Nanobody design against a bacterial thioredoxin-dependent peroxiredoxin

The surface that the nanobody covered on this bacterial thioredoxin-dependent peroxiredoxin combined a helix face with nearby strands and loops. It offered a patch of methionines, valines and a proline, bordered by acidic side chains. All structures, and all gains or losses reported here, were computational estimates rather than measurements.

Target sequence: MLKTGQKAPSFELPDATMEMVSLGRFKGKNKVVLFFYAHDSMPQCADEAINFSDREEDFLDQGAVLIGVSQDDVMCHADFCEANGLNAKLLSDVDGEVCKRYGVLHEKNSDGFKRTCVDRVTYIIDRQGVVRYAIPASLHGKEHIAEVLKLVKELN

Starting nanobody: QVQLQESGGGLVQAGGSLKLSCTASGLTSSIKAMGWFRQIARKKREFVASIRVRSGRTNYLDSVKGRFIISRDDAKNTLYLQMNSLKPEDTAVYYCAAYAIYTDGGRRIAEIYWGQGTQVTVSS

Residues were numbered sequentially along each chain, with no antibody numbering scheme. At the start, the nanobody's CDR1 and CDR2 met the target helix around Met75 and Asp79, while CDR3 stretched from the target's Pro14 to Glu97. Framework residues Phe37 and Phe47 rested on the target's Met18 and Thr17. Each round mutated the nanobody and compared the result with the incumbent, the best design up to that point.

Round 1 changed Lys32 to Ser in CDR1 and Ile112 to Ser in CDR3. The lysine had lain against the target's Met75, and the isoleucine against its Pro14 and Met18. The pair was predicted to destabilize the complex severely, and no reliable binding arrangement emerged. Serine is short and polar, so both sites probably lost nonpolar contact.

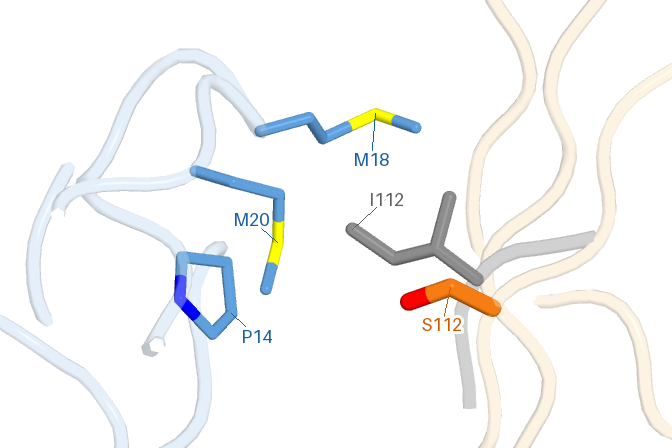
Ile112 to Ser overlaid on the earlier pose near target Pro14, Met18 and Met20, with the old side chain gray, the new one orange and target residues blue. Each close-up shows one of several predicted models, with close polar atoms joined by dashes; the text follows the consensus of the predictions, so the two can differ.

Round 2 made two CDR3 mutations, Arg107 to Asn and Ala110 to Trp. The arginine had formed a salt bridge with target Glu97, and the alanine had touched target Val94. This binder was a far weaker predicted hit than the incumbent and could not be placed with confidence. Tryptophan may have been too bulky beside Val94, although the removal of the salt bridge could also have mattered.

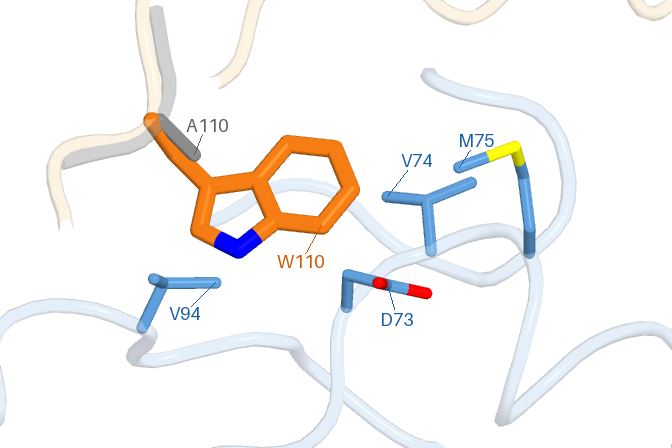
Ala110 to Trp overlaid on the earlier pose, with target Asp73, Val74, Met75 and Val94.

Round 3 combined Arg52 to Asn in CDR2 with Ala110 to Gly. Arg52 had lain along the target's Met75 and paired with its Asp79, while Ala110 had met its Val94. The mutations left the nanobody a much weaker binder in the prediction, without a dependable pose. Asparagine lacks arginine's reach and charge, which made it a plausible cause, but the glycine's share was unknown.

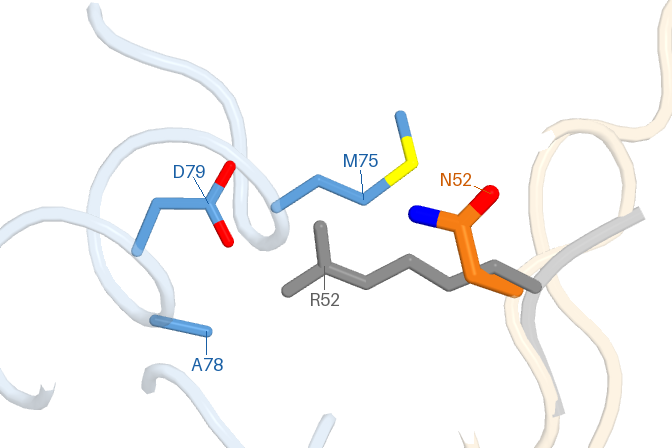
Arg52 to Asn overlaid on the earlier pose, with target Met75, Ala78 and Asp79.

Round 4 changed Tyr99 to Phe and Ile112 to Val, both in CDR3. Tyr99 had contacted target Met18, Asp73 and Val74 and hydrogen-bonded to the Val74 backbone, and Ile112 had covered target Pro14 and Met18. The computed result was a far worse binder whose position was uncertain. Phenylalanine keeps the ring but drops the hydroxyl, so the hydrogen bond may have been important, though the valine was not tested separately.

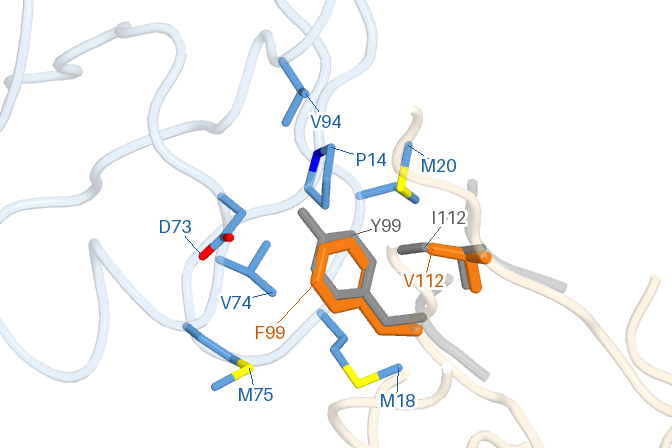
Tyr99 to Phe and Ile112 to Val, with target Pro14, Met18, Met20, Asp73, Val74, Met75 and Val94.

Round 5 paired Arg57 to Lys in CDR2 with Ala110 to Gly. Arg57 had bridged the target's Asp79 and Glu82, and Ala110 had sat against its Val94. The variant was predicted to bind more strongly and became the incumbent. Lys57 kept both salt bridges, Gly110 only grazed Val94, and the nanobody's Ile112 picked up target Met20. A small shift in seating may have helped, but the contacts did not clearly explain the gain. Glycine was evidently acceptable here, which pointed toward Asn52 as the trouble in round 3.

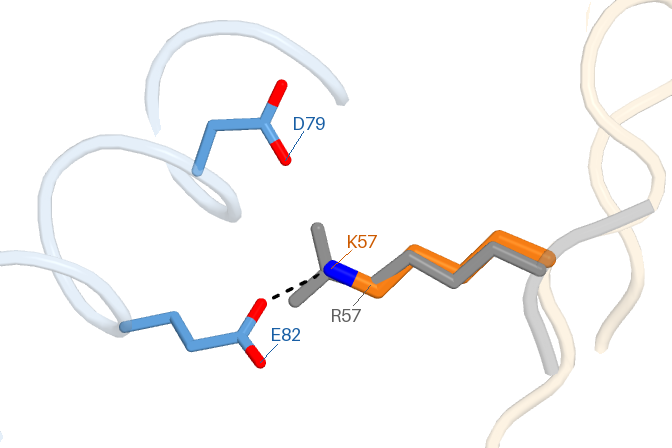
Arg57 to Lys, with target Asp79 and Glu82.

Round 6 changed Ala33 to Leu in CDR1 and Arg107 to Ile. The alanine had scarcely reached target Met18 and Met75, and the arginine had paired with target Glu97. With these mutations, the design ranked above the incumbent as a predicted binder and replaced it. Leu33 nestled against both methionines, and Ile107 lay against target Asp95. The nanobody's Arg52 gained a hydrogen bond to the Met75 backbone, while its Ile112 lost Met20. Filling the space between the methionines was an attractive explanation, though either mutation could have contributed. The Glu97 salt bridge appeared dispensable.

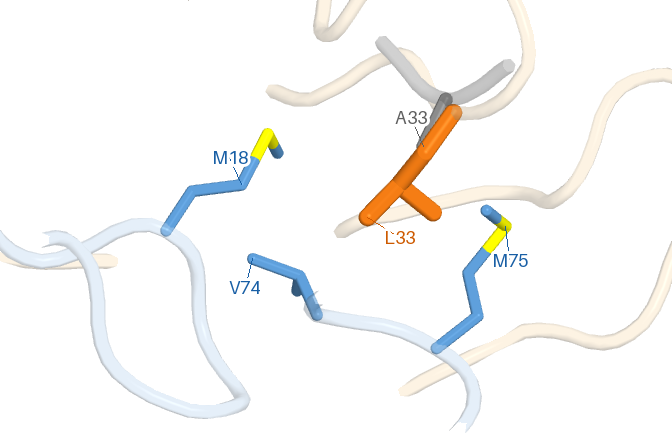
Ala33 to Leu, with target Met18, Val74 and Met75.

Round 7 introduced Lys57 to Glu and, in CDR3, Ile101 to Val. Lys57 had paired with target Asp79 and Glu82, and Ile101 had leaned on target Asp73. The modelled complex was greatly destabilized, and no convincing pose was found. Glutamate facing two carboxylates would be expected to turn attraction into repulsion, and the shorter valine may have given up some contact too.

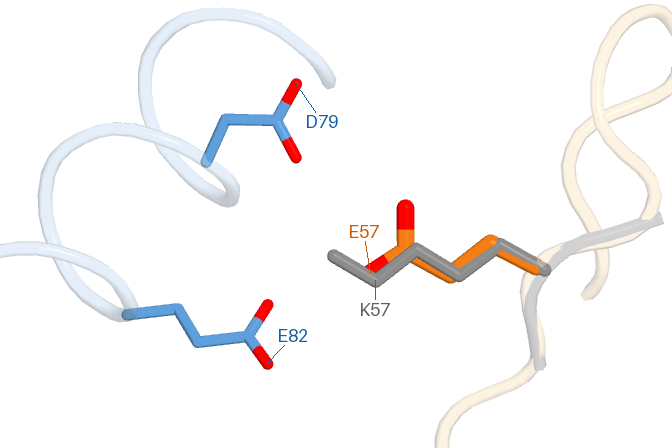
Lys57 to Glu overlaid on the earlier pose, with target Asp79 and Glu82.

Round 8 changed Lys32 to Tyr and Gly110 back to Ala. The lysine had rested on target Met75, and the glycine had just brushed target Val94. The variant was a much weaker predicted hit than the incumbent, with no trustworthy placement. Alanine had been accommodated in the starting design, so suspicion fell more on the tyrosine, a rigid, uncharged replacement for a flexible cation.

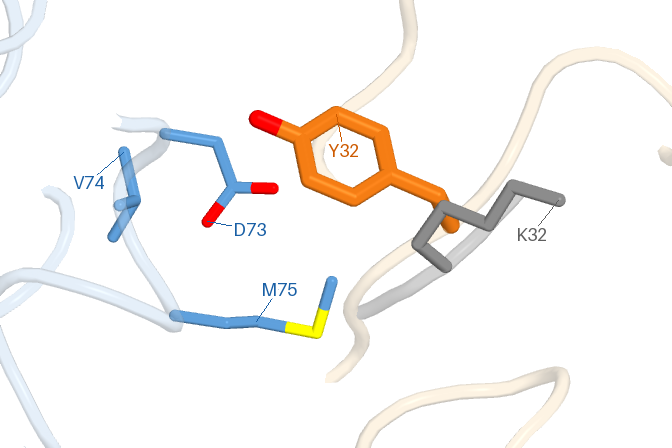
Lys32 to Tyr, with target Asp73, Val74 and Met75.

Round 9 combined Tyr99 to Lys with Ile109 to Leu in CDR3. By then Tyr99 touched target Met18, Asp73, Val74 and Met75 and still held its backbone hydrogen bond, whereas Ile109 made only glancing contact with target Val94. This left a far weaker computed binder that had no settled pose. Lysine probably could not replace a broad ring in this largely nonpolar spot, even with Asp73 nearby.

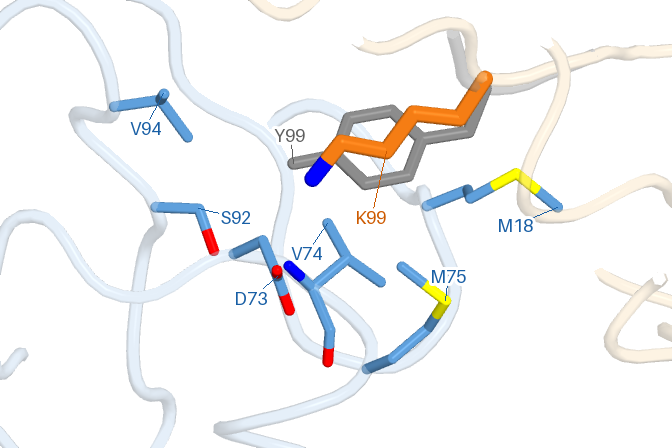
Tyr99 to Lys overlaid on the earlier pose, with target Met18, Asp73, Val74, Met75, Ser92 and Val94.

Round 10 changed Lys57 to Ser and Ile112 to Leu. The old residues had engaged the target's Asp79 and Glu82, and its Pro14 and Met18, respectively. The prediction was a much worse binder, and its docking was unresolved. Serine could make neither salt bridge, which fitted a need for positive charge at 57, although leucine's different branching may also have fitted poorly.

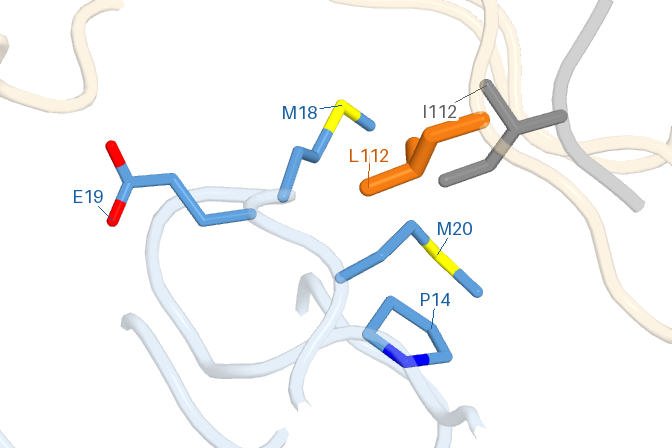
Ile112 to Leu, with target Pro14, Met18, Glu19 and Met20.

Round 11 made Arg52 to Asn and returned Ile107 to Arg. Arg52 had gripped target Met75 through packing and a backbone hydrogen bond while pairing with target Asp79, and Ile107 had contacted target Asp95. The variant was expected to bind less strongly than the incumbent. Asn52 hardly reached Met75 and lost both polar interactions, and Arg107 only skimmed Asp95. Thinner contact at both sites probably accounted for the decline.

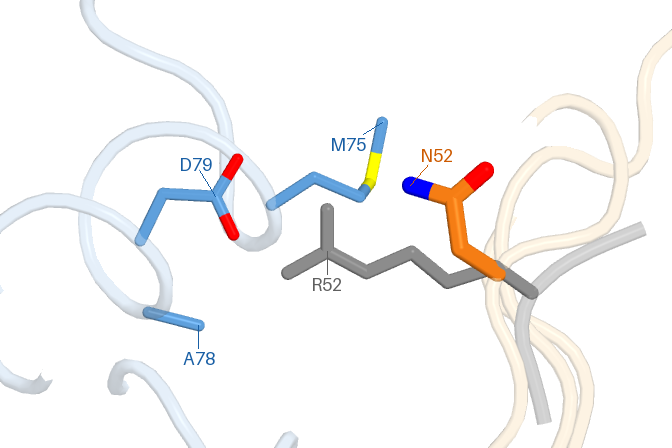
Arg52 to Asn, with target Met75, Ala78 and Asp79.

Round 12 changed Arg52 to Leu and, in CDR3, Arg108 to Gln. Arg52 had held target Met75 and Asp79, while Arg108 had formed a salt bridge with target Asp73 and lain across Val94. The design ranked far below the incumbent as a predicted binder and lacked a credible pose. Removing two positive charges from an acidic interface was the likely problem, and leucine's nonpolar surface did not appear to compensate.

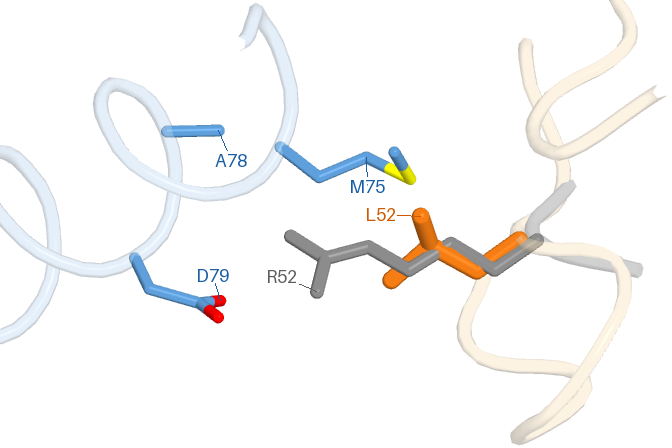
Arg52 to Leu overlaid on the earlier pose, with target Met75, Ala78 and Asp79.

Round 13 paired Leu33 to Gln with Ile109 to Leu. Leu33 had sat between target Met18 and Met75, and Ile109 at the fringe of target Val94. The mutations were computed to destabilize the complex sharply, leaving its geometry uncertain. A polar amide between two methionines was a likely mismatch. However, Leu109 had also been present in round 9 and could have contributed both times.

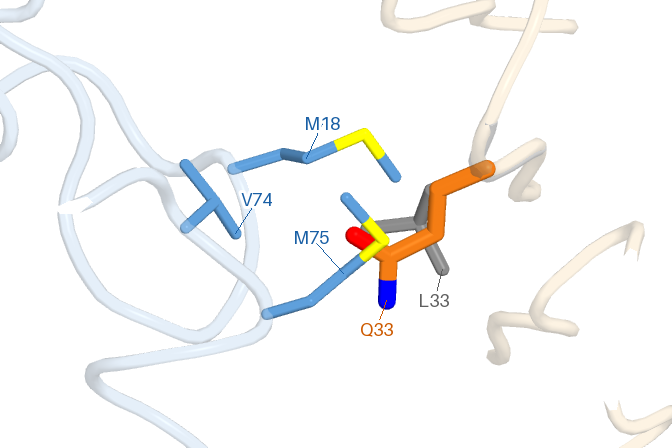
Leu33 to Gln overlaid on the earlier pose, with target Met18, Val74 and Met75.

Round 14 changed Lys32 to Trp and, in CDR2, Asn59 to Gln. Lys32 had contacted target Met75, while Asn59 had no consistent partner. The binder was a far weaker predicted hit than the incumbent, with no well-defined placement. Small and aromatic replacements at 32 had now all accompanied large losses, suggesting that lysine's slender shape or charge mattered, though none was tested alone.

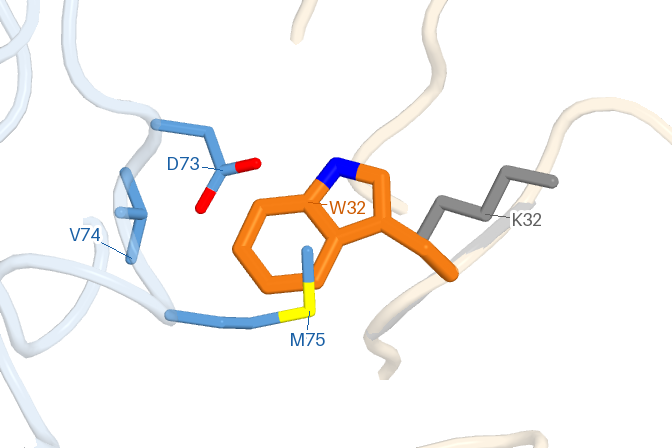
Lys32 to Trp overlaid on the earlier pose, with target Asp73, Val74 and Met75.

Round 15 combined Leu33 to Met with Ile112 to Val. The leucine had touched target Met18 and Met75, and the isoleucine target Pro14 and Met18. The mutations left the nanobody a stronger predicted binder, and it became the incumbent. Met33 kept both methionine contacts, Val112 held Pro14 while trading Met18 for Met20, and framework Phe37 gained target Glu19. A flexible methionine and a smaller valine may together have allowed a closer fit. Valine's acceptability here also made Phe99 the likelier cause of the loss in round 4.

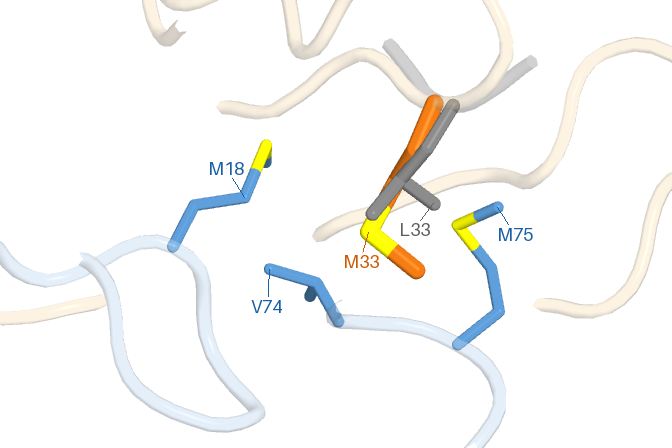
Leu33 to Met, with target Met18, Val74 and Met75.

Round 16 changed Arg52 to Asn and Val112 back to Ile. Arg52 had been anchored to target Met75 and Asp79, and Val112 had covered target Pro14 and Met20. The computed outcome was a worse binder. Asn52 again kept only slight contact with Met75, and Ile112 swapped Met20 for Met18. All three variants containing Asn52 had fallen behind, which implicated the missing arginine, although the reversion at 112 may have added to the loss.

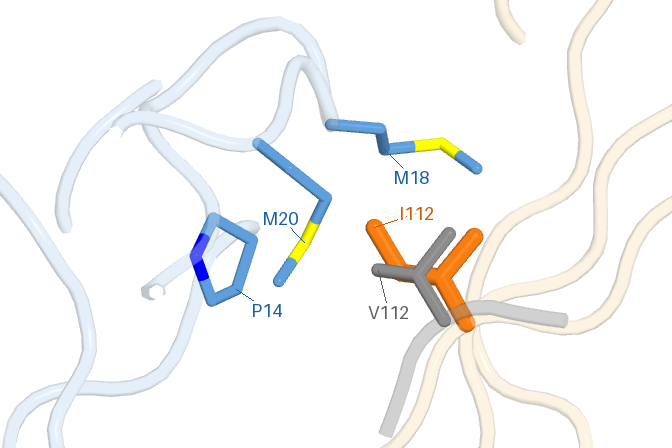
Val112 to Ile, with target Pro14, Met18 and Met20.

Round 17 introduced Gly35 to Gln in CDR1 and Tyr99 to His. Gly35 had lightly touched target Met18, and Tyr99 had contacted target Met18, Asp73, Val74 and Met75, with its hydrogen bond to the Val74 backbone. The variant was predicted to bind much less strongly, and no reliable pose resulted. Histidine probably lacked the reach of tyrosine's hydroxyl, and glutamine may have crowded Met18.

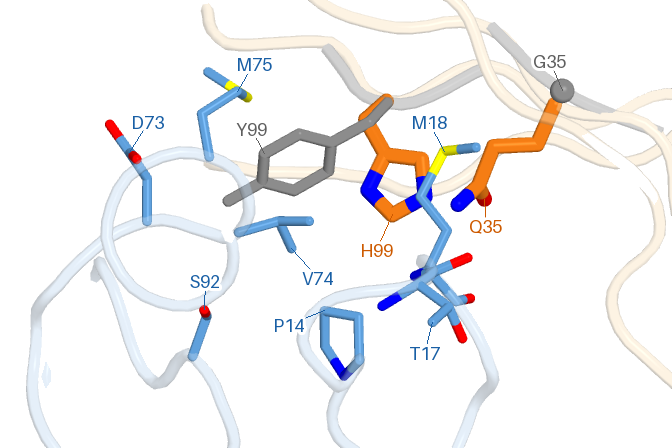
Tyr99 to His and Gly35 to Gln overlaid on the earlier pose, with target Pro14, Thr17, Met18, Asp73, Val74, Met75 and Ser92.

The best design overall came from round 15. It ranked far above the start as a predicted binder and had a confidently modelled interface. Its net mutations were Ala33 to Met, Arg57 to Lys, Arg107 to Ile, Ala110 to Gly and Ile112 to Val.

Final nanobody: QVQLQESGGGLVQAGGSLKLSCTASGLTSSIKMMGWFRQIARKKREFVASIRVRSGKTNYLDSVKGRFIISRDDAKNTLYLQMNSLKPEDTAVYYCAAYAIYTDGGIRIGEVYWGQGTQVTVSS

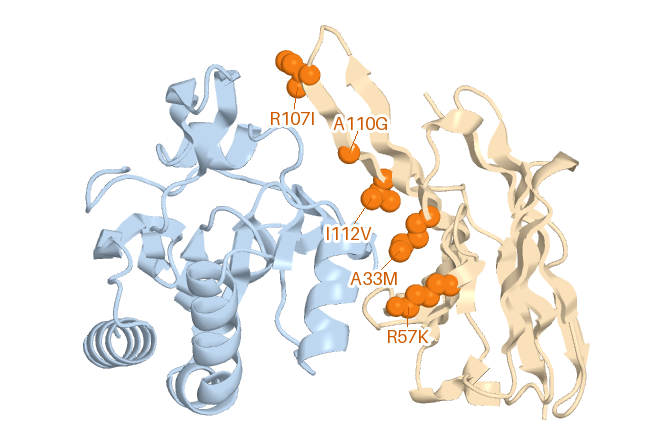
The whole final complex, with the target pale blue, the nanobody pale orange and side chains that differ from the start as orange spheres.

The predictions favored a nonpolar core with positive charges around it, although the paired mutations left every single-position preference an inference. On the nanobody, that meant methionine or leucine at 33 between target Met18 and Met75, and tyrosine at 99 for both packing and the bond to the target's Val74 backbone. Val112 suited target Pro14 and Met20, Ile107 lay against target Asp95, and position 110 was best kept small. Framework Phe37, Phe47 and Trp114 covered the target's Thr17 to Met20 but were never varied.

Around the edge, the predictions favored Arg52 against target Met75 and Asp79, lysine or arginine at 57 against target Asp79 and Glu82, Arg108 against target Asp73, and Lys32 along target Met75. They argued against neutralizing or reversing those charges, placing polar side chains at 33 or 112, adding bulk at 35 or 110, and replacing Tyr99, even with phenylalanine.